# Side-chain preferences at a nanobody interface with a Panacea domain antitoxin

A phenylalanine on a target helix, followed directly by a tyrosine and an aspartate, marked the site occupied by the starting nanobody. The target was an antitoxin SocA-like Panacea domain-containing protein from Bacillota.

Target sequence: MKAIEVAKWFINELHPEPLKLQKLLYLAQGFSFAFYDRELFEDNIEAWVHGPVVPIVYHEYSSFKYNPISMNYELNDFSKDDQDVLNYVKDNYAKYDSKFLEEMTHNQEPWLMSRDGLDPDEKSDKTISKSAIASYFTSFINQPEEEAWD

Starting nanobody (VHH): QVQLQESGGGLVQAGGSLRVSCAASGRTSSILAIAWFRQAPGKEREFLAAMRIVNRLDYGDSVRGRFTISRDYAKNSVDLQLDGLRPEDTAVYYCAAARRMNYVDDPGALDYWGQGTQVTVSS

This is the structural model for those sequences.
């Protein structure tokens, strides 16, 4: 589907600020690969300074700056499988603020590899490949936290 | 690297109940779904129920309303409560696990299988 439709779901449920919305979209894409071996949305994710961003969604909501996106939408139907992904991200990650989520993504291979050779504050619009996202999140779910899975 | 062990099978009279349990060991953090199947002599494996890491359950049509899948967090097991048992429910009951959440009702999509537990329902 299109990332803007996924964004509308998160906006209805959470009224996130714009930068947090971007991290939720990135996580939803990653967990769709991990859970269902498919992309959630077709739109590209880019490796910006402050973490992964979906540019088409960012430009739609950037005027809210650091404020909650106070929109409410009538949603298209989501499949049960897609709702599993969206609810998982909401239930496990929506409690974190934008700064925490940014730092988390800065420690993940998809963002790091897409920024290879760049200074930490260097602007970039390099695409984070879907294969990198899929590989990372599939491994992330399958990695033991060593003795944590007991 | 994941081992599944079923327990709780046995002999029961028609109309009775049993609880079968699935305990997983090994790299269990990789498991995103656990499903129950059964196989009667001369028949193919039949999907009964599935539980995913998310809060969504599925049931096979033949057992909806009679069987209940649940998670026992204290035992870290996935149980199937078998109520209203009939002689045609006689089968080997299998626990299976998957590293994906899609197609959990297709035996070909399950990555790990237990050895099964026999349930026999007498008339």

All structures and binding effects described here were computed, and none was measured in an experiment. Residues are numbered sequentially along each chain, without an antibody numbering scheme.

In the starting model, that phenylalanine, target Phe35, lay against binder Leu32 in CDR1 and Met101 in CDR3. Binder Arg100 formed a salt bridge with target Asp37, while Arg56 in CDR2 paired with target Asp81 and Asp84. Each trial made substitutions in the working design, the best nanobody up to that point, and was compared with it.

## CDR1 and the surface around target Tyr36 and Asn142

In trial 1, Ser29Trp+Arg100His was predicted to bind far more weakly. Binder Ser29 had rested against target Trp149, and Arg100 had bonded to target Asp37 and the Ala34 backbone. The variant could not be placed reliably. A shorter, mostly neutral histidine would probably forfeit the salt bridge, although the bulky tryptophan may also have interfered.

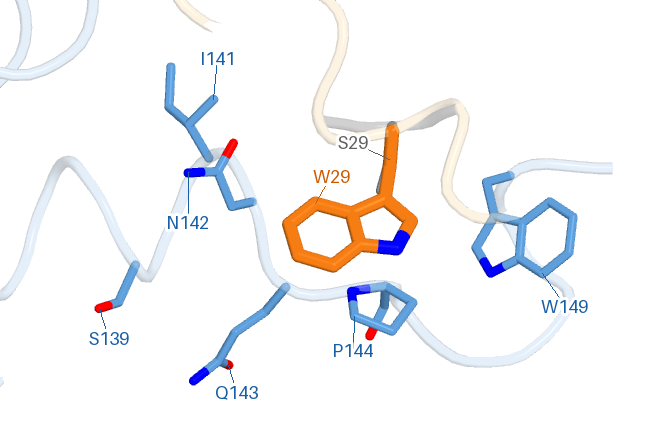
Ser29Trp overlaid on the earlier pose near target Asn142 and Trp149, with the old side chain gray, the new one orange and target residues blue. These views use one predicted model apiece and draw its polar contacts as dashes; only those that persist from model to model count as bonds in the text.

Ser30Ile+Leu57Ala, in trial 2, was predicted to bind more tightly and became the working design. Binder Ile30 lay against target Asn142 as serine had, but offered more nonpolar surface. Position 57 in CDR2 made no lasting contact in either form. Elsewhere, binder Ile53 and Arg71 gained packing against target Trp149, so the benefit may have been partly indirect.

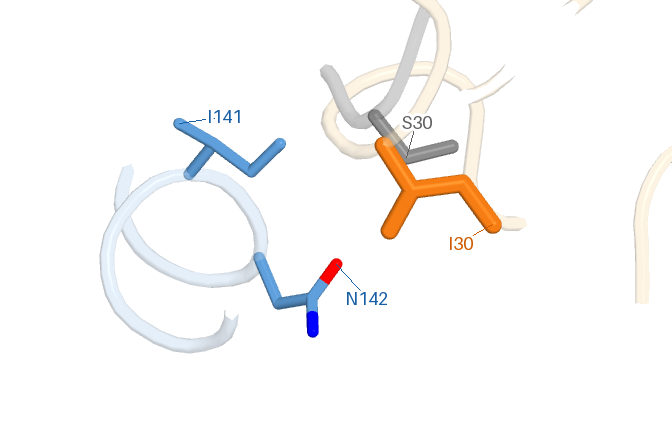
Ser30Ile beside target Ile141 and Asn142.

Trial 3, Arg27Ser+Asn102Ala, left predicted binding about the same and was not kept. In CDR1, Arg27 had only grazed target Asn142, and serine found no stable partner. In CDR3, Ala102 preserved the packing against target Tyr36, suggesting that the amide was dispensable. Binder Asn76 lost its contact with target Asp150.

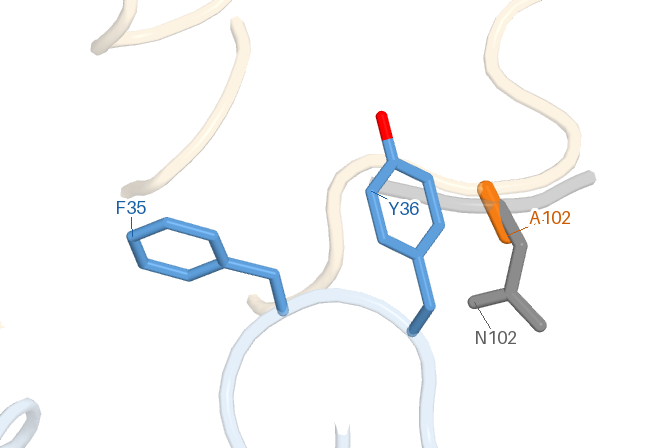
Asn102Ala beside target Phe35 and Tyr36.

In trial 4, Leu32Trp+Ile34Thr was computed to be strongly unfavorable. Binder Trp32 kept leucine's contacts with target Phe35 and Ile141 and added Tyr88, but the smaller, polar Thr34 lost isoleucine's contact with target Trp149. The nanobody shifted, and its Ile31 and Met51 also released Trp149. These losses may have outweighed the added aromatic packing.

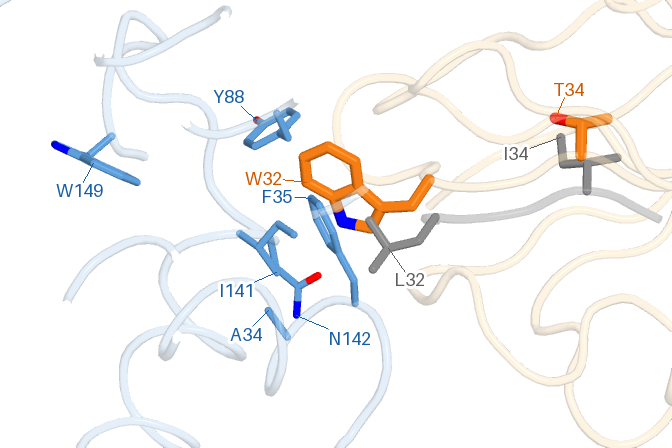
Leu32Trp+Ile34Thr with target Phe35, Tyr88, Ile141 and Trp149.

## CDR2 and the acidic helix

Thr28Ser+Arg56Trp, in trial 5, was predicted to bind far worse, with no dependable pose. Thr28 in CDR1 had merely brushed target Ala148 and Trp149, whereas binder Arg56 had hydrogen-bonded to target Tyr36 and paired with Asp81 and Asp84. Removing a positive charge from this acidic patch seemed the likelier cause.

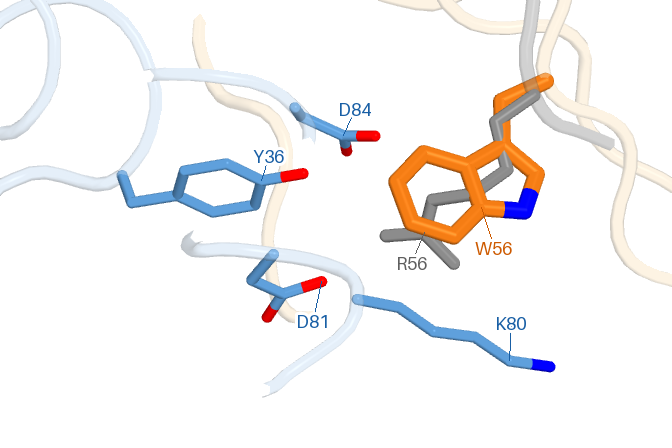
Arg56Trp overlaid on the earlier pose near target Tyr36, Asp81 and Asp84.

Trial 6 introduced Ile31Leu+Arg56Ser, which was also expected to hurt greatly. Binder Ile31 had held target Trp149 through packing and a backbone hydrogen bond, and the variant's contacts could not be assigned. Serine lacks the reach and charge for arginine's salt bridges, though altered branching at position 31 may have contributed.

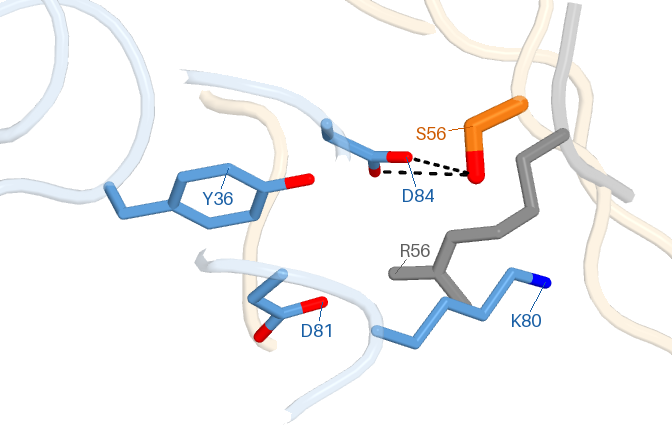
Arg56Ser with target Tyr36, Lys80, Asp81 and Asp84.

## CDR3 and the segment around target Asp37

In trial 7, Ile31Val+Asn102Leu was predicted to bind much more weakly. Binder Leu102 kept the contact with target Tyr36 and reached Asp37, but Val31 no longer held target Trp149. Binder Ile30, Leu32 and Met51 also parted from target Asn142, Ile141 and Trp149, respectively. Either substitution could have loosened the seating of CDR1.

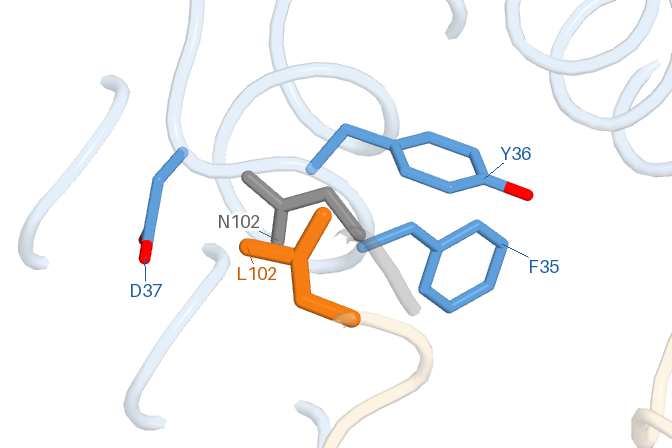
Asn102Leu beside target Phe35, Tyr36 and Asp37.

Arg100Lys+Asn102Ala, in trial 8, was predicted to bind better, and both substitutions were carried forward. Binder Lys100 retained the salt bridge to target Asp37 and added hydrogen bonds to Thr138 and the backbones of Phe33 and Ala34. Binder Ala102 still met target Tyr36, while binder Asn76 lost target Asp150. Lysine's compact ammonium group plausibly suited this cluster of oxygens better than arginine's broad guanidinium, although it was never tested alone.

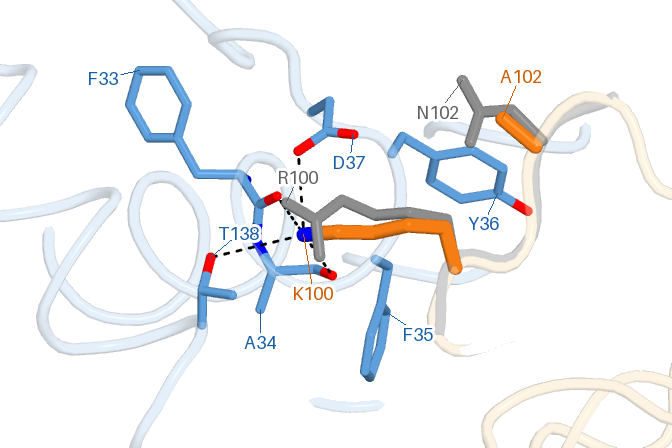
Arg100Lys+Asn102Ala with target Phe33, Ala34, Tyr36, Asp37 and Thr138.

## The hydrophobic patch at target Phe35 and its borders

Trial 9, Arg27Ser+Leu32Trp, was computed to be highly unfavorable and yielded no reliable complex. Binder Arg27 had lacked a stable partner, while Leu32 had nestled against target Phe35 and Ile141. Since Arg27Ser had been tolerated in trial 3, the large indole may have fitted poorly in these surroundings.

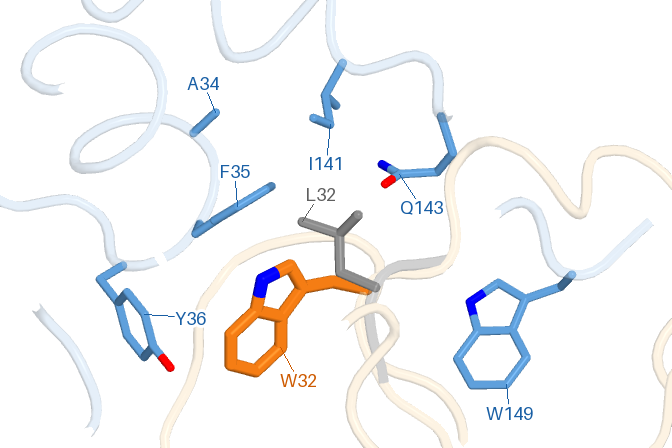
Leu32Trp overlaid on the earlier pose near target Phe35, Ile141 and Trp149.

In trial 10, Leu32Trp+Lys100Arg was predicted to bind far worse. It replaced both the leucine against target Phe35 and Ile141 and the lysine bonded around target Asp37. Both replacements were larger and might have crowded the interface, but the model was too uncertain to show this.

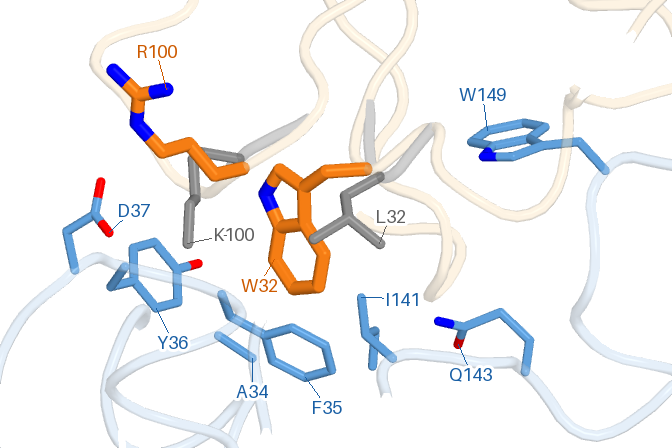
Leu32Trp+Lys100Arg overlaid on the earlier pose near target Phe35, Asp37 and Ile141.

Val54Tyr+Arg56Ser, in trial 11, was expected to hurt severely, and no credible pose emerged. In CDR2, Val54 had leaned on target Asp84, one of the salt-bridge partners of Arg56. Loss of the arginine again offered an explanation, with the bulk of tyrosine a possible further burden.

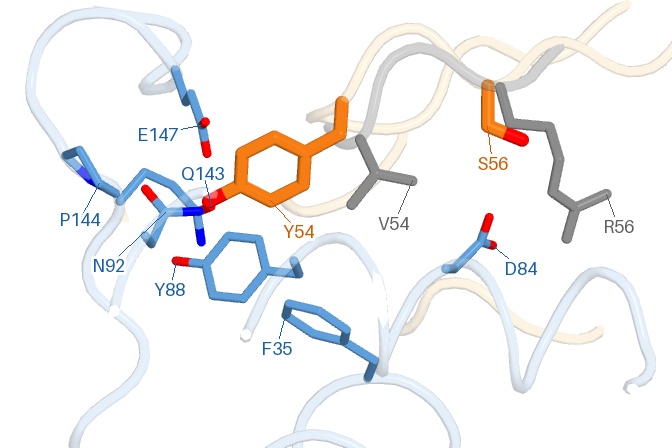
Val54Tyr+Arg56Ser overlaid on the earlier pose near target Phe35, Asp84 and Tyr88.

Trial 12 brought Thr28Leu+Lys100Arg, which was predicted to bind more weakly. In the working design, Thr28 had hydrogen-bonded to target Asp150, whereas leucine, lacking a hydroxyl, only skimmed target Ala148. Binder Arg100 made glancing contacts in place of lysine's salt bridge and hydrogen bonds. Charge alone therefore seemed insufficient at position 100, although either loss could have mattered.

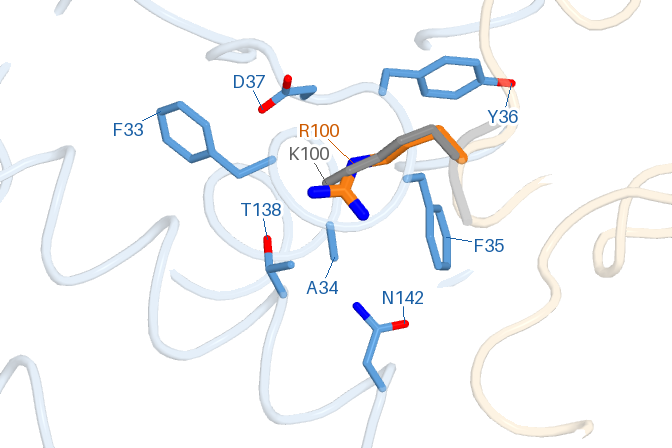
Lys100Arg with target Phe33, Ala34, Asp37 and Thr138.

In trial 13, Ile34Val+Val54His was computed to be very unfavorable, leaving the nanobody's placement uncertain. Binder Ile34 had touched target Trp149, and binder Val54 had touched target Asp84. Shortening the first or putting a polar ring at the second may have spoiled that packing.

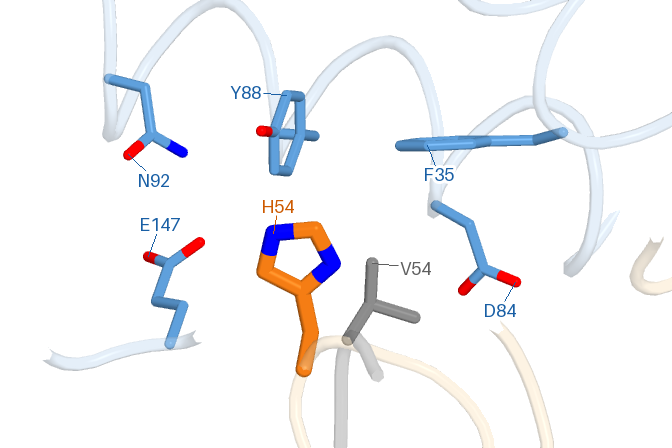
Val54His overlaid on the earlier pose near target Phe35, Asp84 and Tyr88.

Leu32Asn+Arg52Asn, in trial 14, was predicted to bind about equally well and was not adopted. Binder Asn32 kept target Phe35 but lost Ile141, while Asn52 in CDR2 hydrogen-bonded to target Asp84, which arginine had scarcely reached. The nanobody moved, bringing its Ile53 and Val54 onto target Tyr88, but its Arg56 and Lys100 lost hydrogen bonds to target Tyr36 and Phe33, respectively. Gains and losses apparently balanced.

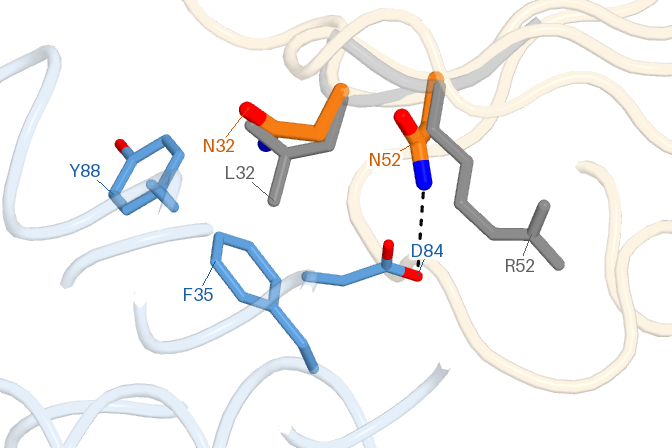
Leu32Asn+Arg52Asn near target Phe35, Asp84 and Tyr88, with the old binder overlaid on the new pose.

In trial 15, Leu32Trp+Ala98Gly was predicted to bind more tightly and became the working design. Binder Trp32 kept target Phe35 and Ile141, reached Tyr88 and hydrogen-bonded to the Ile141 backbone, which leucine's side chain cannot do. Binder Arg52 gained a salt bridge to target Asp84 and took over the hydrogen bond to target Tyr36 from binder Arg56. Binder Val54 met target Tyr88, while binder Lys100 lost its bond to target Phe33.

Position 98 in CDR3 made no lasting target contact before or after, so contacts did not reveal its role. Glycine may have supplied room or flexibility for the indole that was missing in trials 4, 9 and 10.

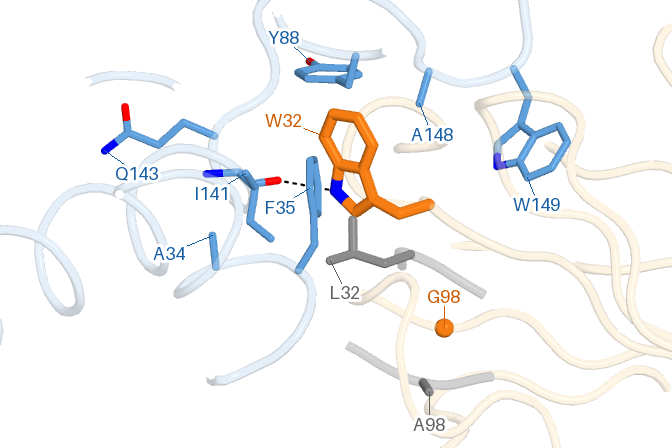
Leu32Trp+Ala98Gly with target Phe35, Tyr88 and Ile141.

## The CDR1 rim and the charged contacts

Trial 16, Ser29Trp+Ile31Leu, was predicted to bind far worse. Binder Ser29 had lightly touched target Glu145, and tryptophan found no stable partner. Binder Leu31 reached target Tyr88, where isoleucine had made no lasting contact. The nanobody shifted and gained CDR2 contacts, but its Trp32 lost target Phe35 and Tyr88, and its Ile30 lost target Asn142. The new packing apparently displaced more valuable interactions.

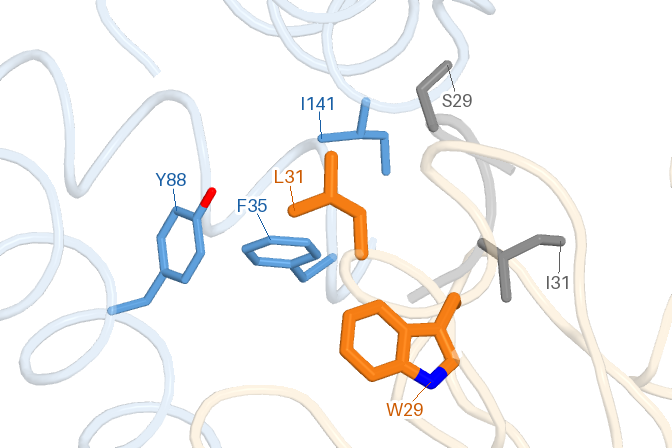
Ser29Trp+Ile31Leu near target Phe35, Tyr88 and Ile141, with the old binder overlaid on the new pose.

In trial 17, Arg27Phe+Arg52Tyr was expected to hurt greatly and gave no trustworthy pose. Binder Arg27 had only brushed target Asn142 and Pro144, but binder Arg52 had bonded to target Tyr36 and Asp84. Because asparagine had been tolerated at position 52 in an earlier background, aromatic bulk may have mattered alongside the lost charge.

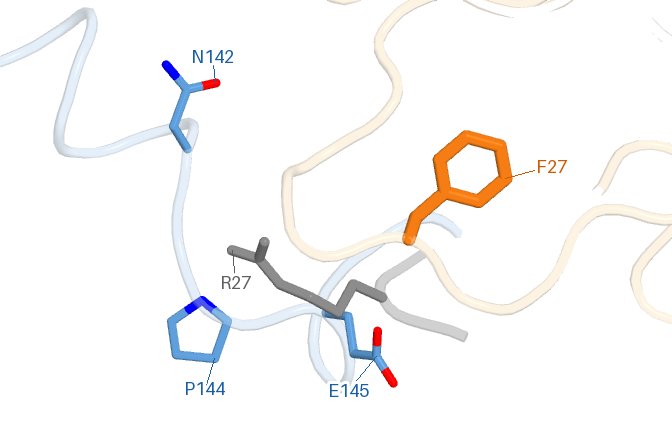
Arg27Phe near target Asn142, Pro144 and Glu145.

Thr28Val+Lys100Val, in trial 18, was predicted to bind far more weakly and could not be positioned with confidence. Binder Thr28 had no stable contact by then, whereas Lys100 had engaged target Asp37 and the Ala34 backbone. A short, nonpolar valine can supply neither bond, which probably contributed to the decline.

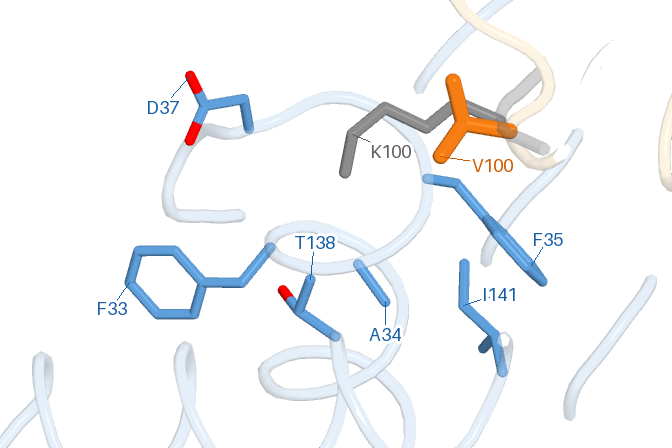
Lys100Val with target Ala34, Asp37 and Thr138.

## The assembled interface

The best design came from trial 15. It carried Ser30Ile+Leu32Trp+Leu57Ala+Ala98Gly+Arg100Lys+Asn102Ala, had a confidently modelled interface and was predicted to bind far better than the starting nanobody.

Final nanobody: QVQLQESGGGLVQAGGSLRVSCAASGRTSIIWAIAWFRQAPGKEREFLAAMRIVNRADYGDSVRGRFTISRDYAKNSVDLQLDGLRPEDTAVYYCAAGRKMAYVDDPGALDYWGQGTQVTVSS

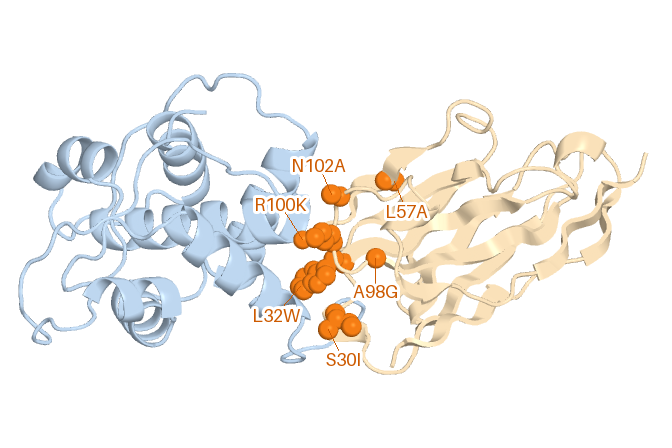
The whole final complex, with the target pale blue, the binder pale orange and side chains that differ from the start as orange spheres.

The predictions favored a binder that covered target Phe35 with nonpolar side chains and met the nearby aspartates with positive charges. At the centre, binder Trp32 spanned target Phe35, Tyr88 and Ile141, but was favorable only when accompanied by Gly98. Binder Met101, which was never varied, and a small Ala102 made backbone hydrogen bonds with target Phe35 and lay against Tyr36. Around them, the models preferred lysine at binder position 100 for target Asp37, and arginines at 52 and 56 for the patch formed by target Asp81 and Asp84. Branched aliphatic residues at binder positions 30 and 54 completed the packing.

The predictions disfavored variants that replaced Arg56 or Lys100, altered Ile31 or Ile34, or put aromatic rings at binder positions 27, 29, 52 or 54. Because all substitutions were made in pairs, the best-supported preferences were those that recurred with different partners, notably keeping Ile31, Arg56 and Lys100.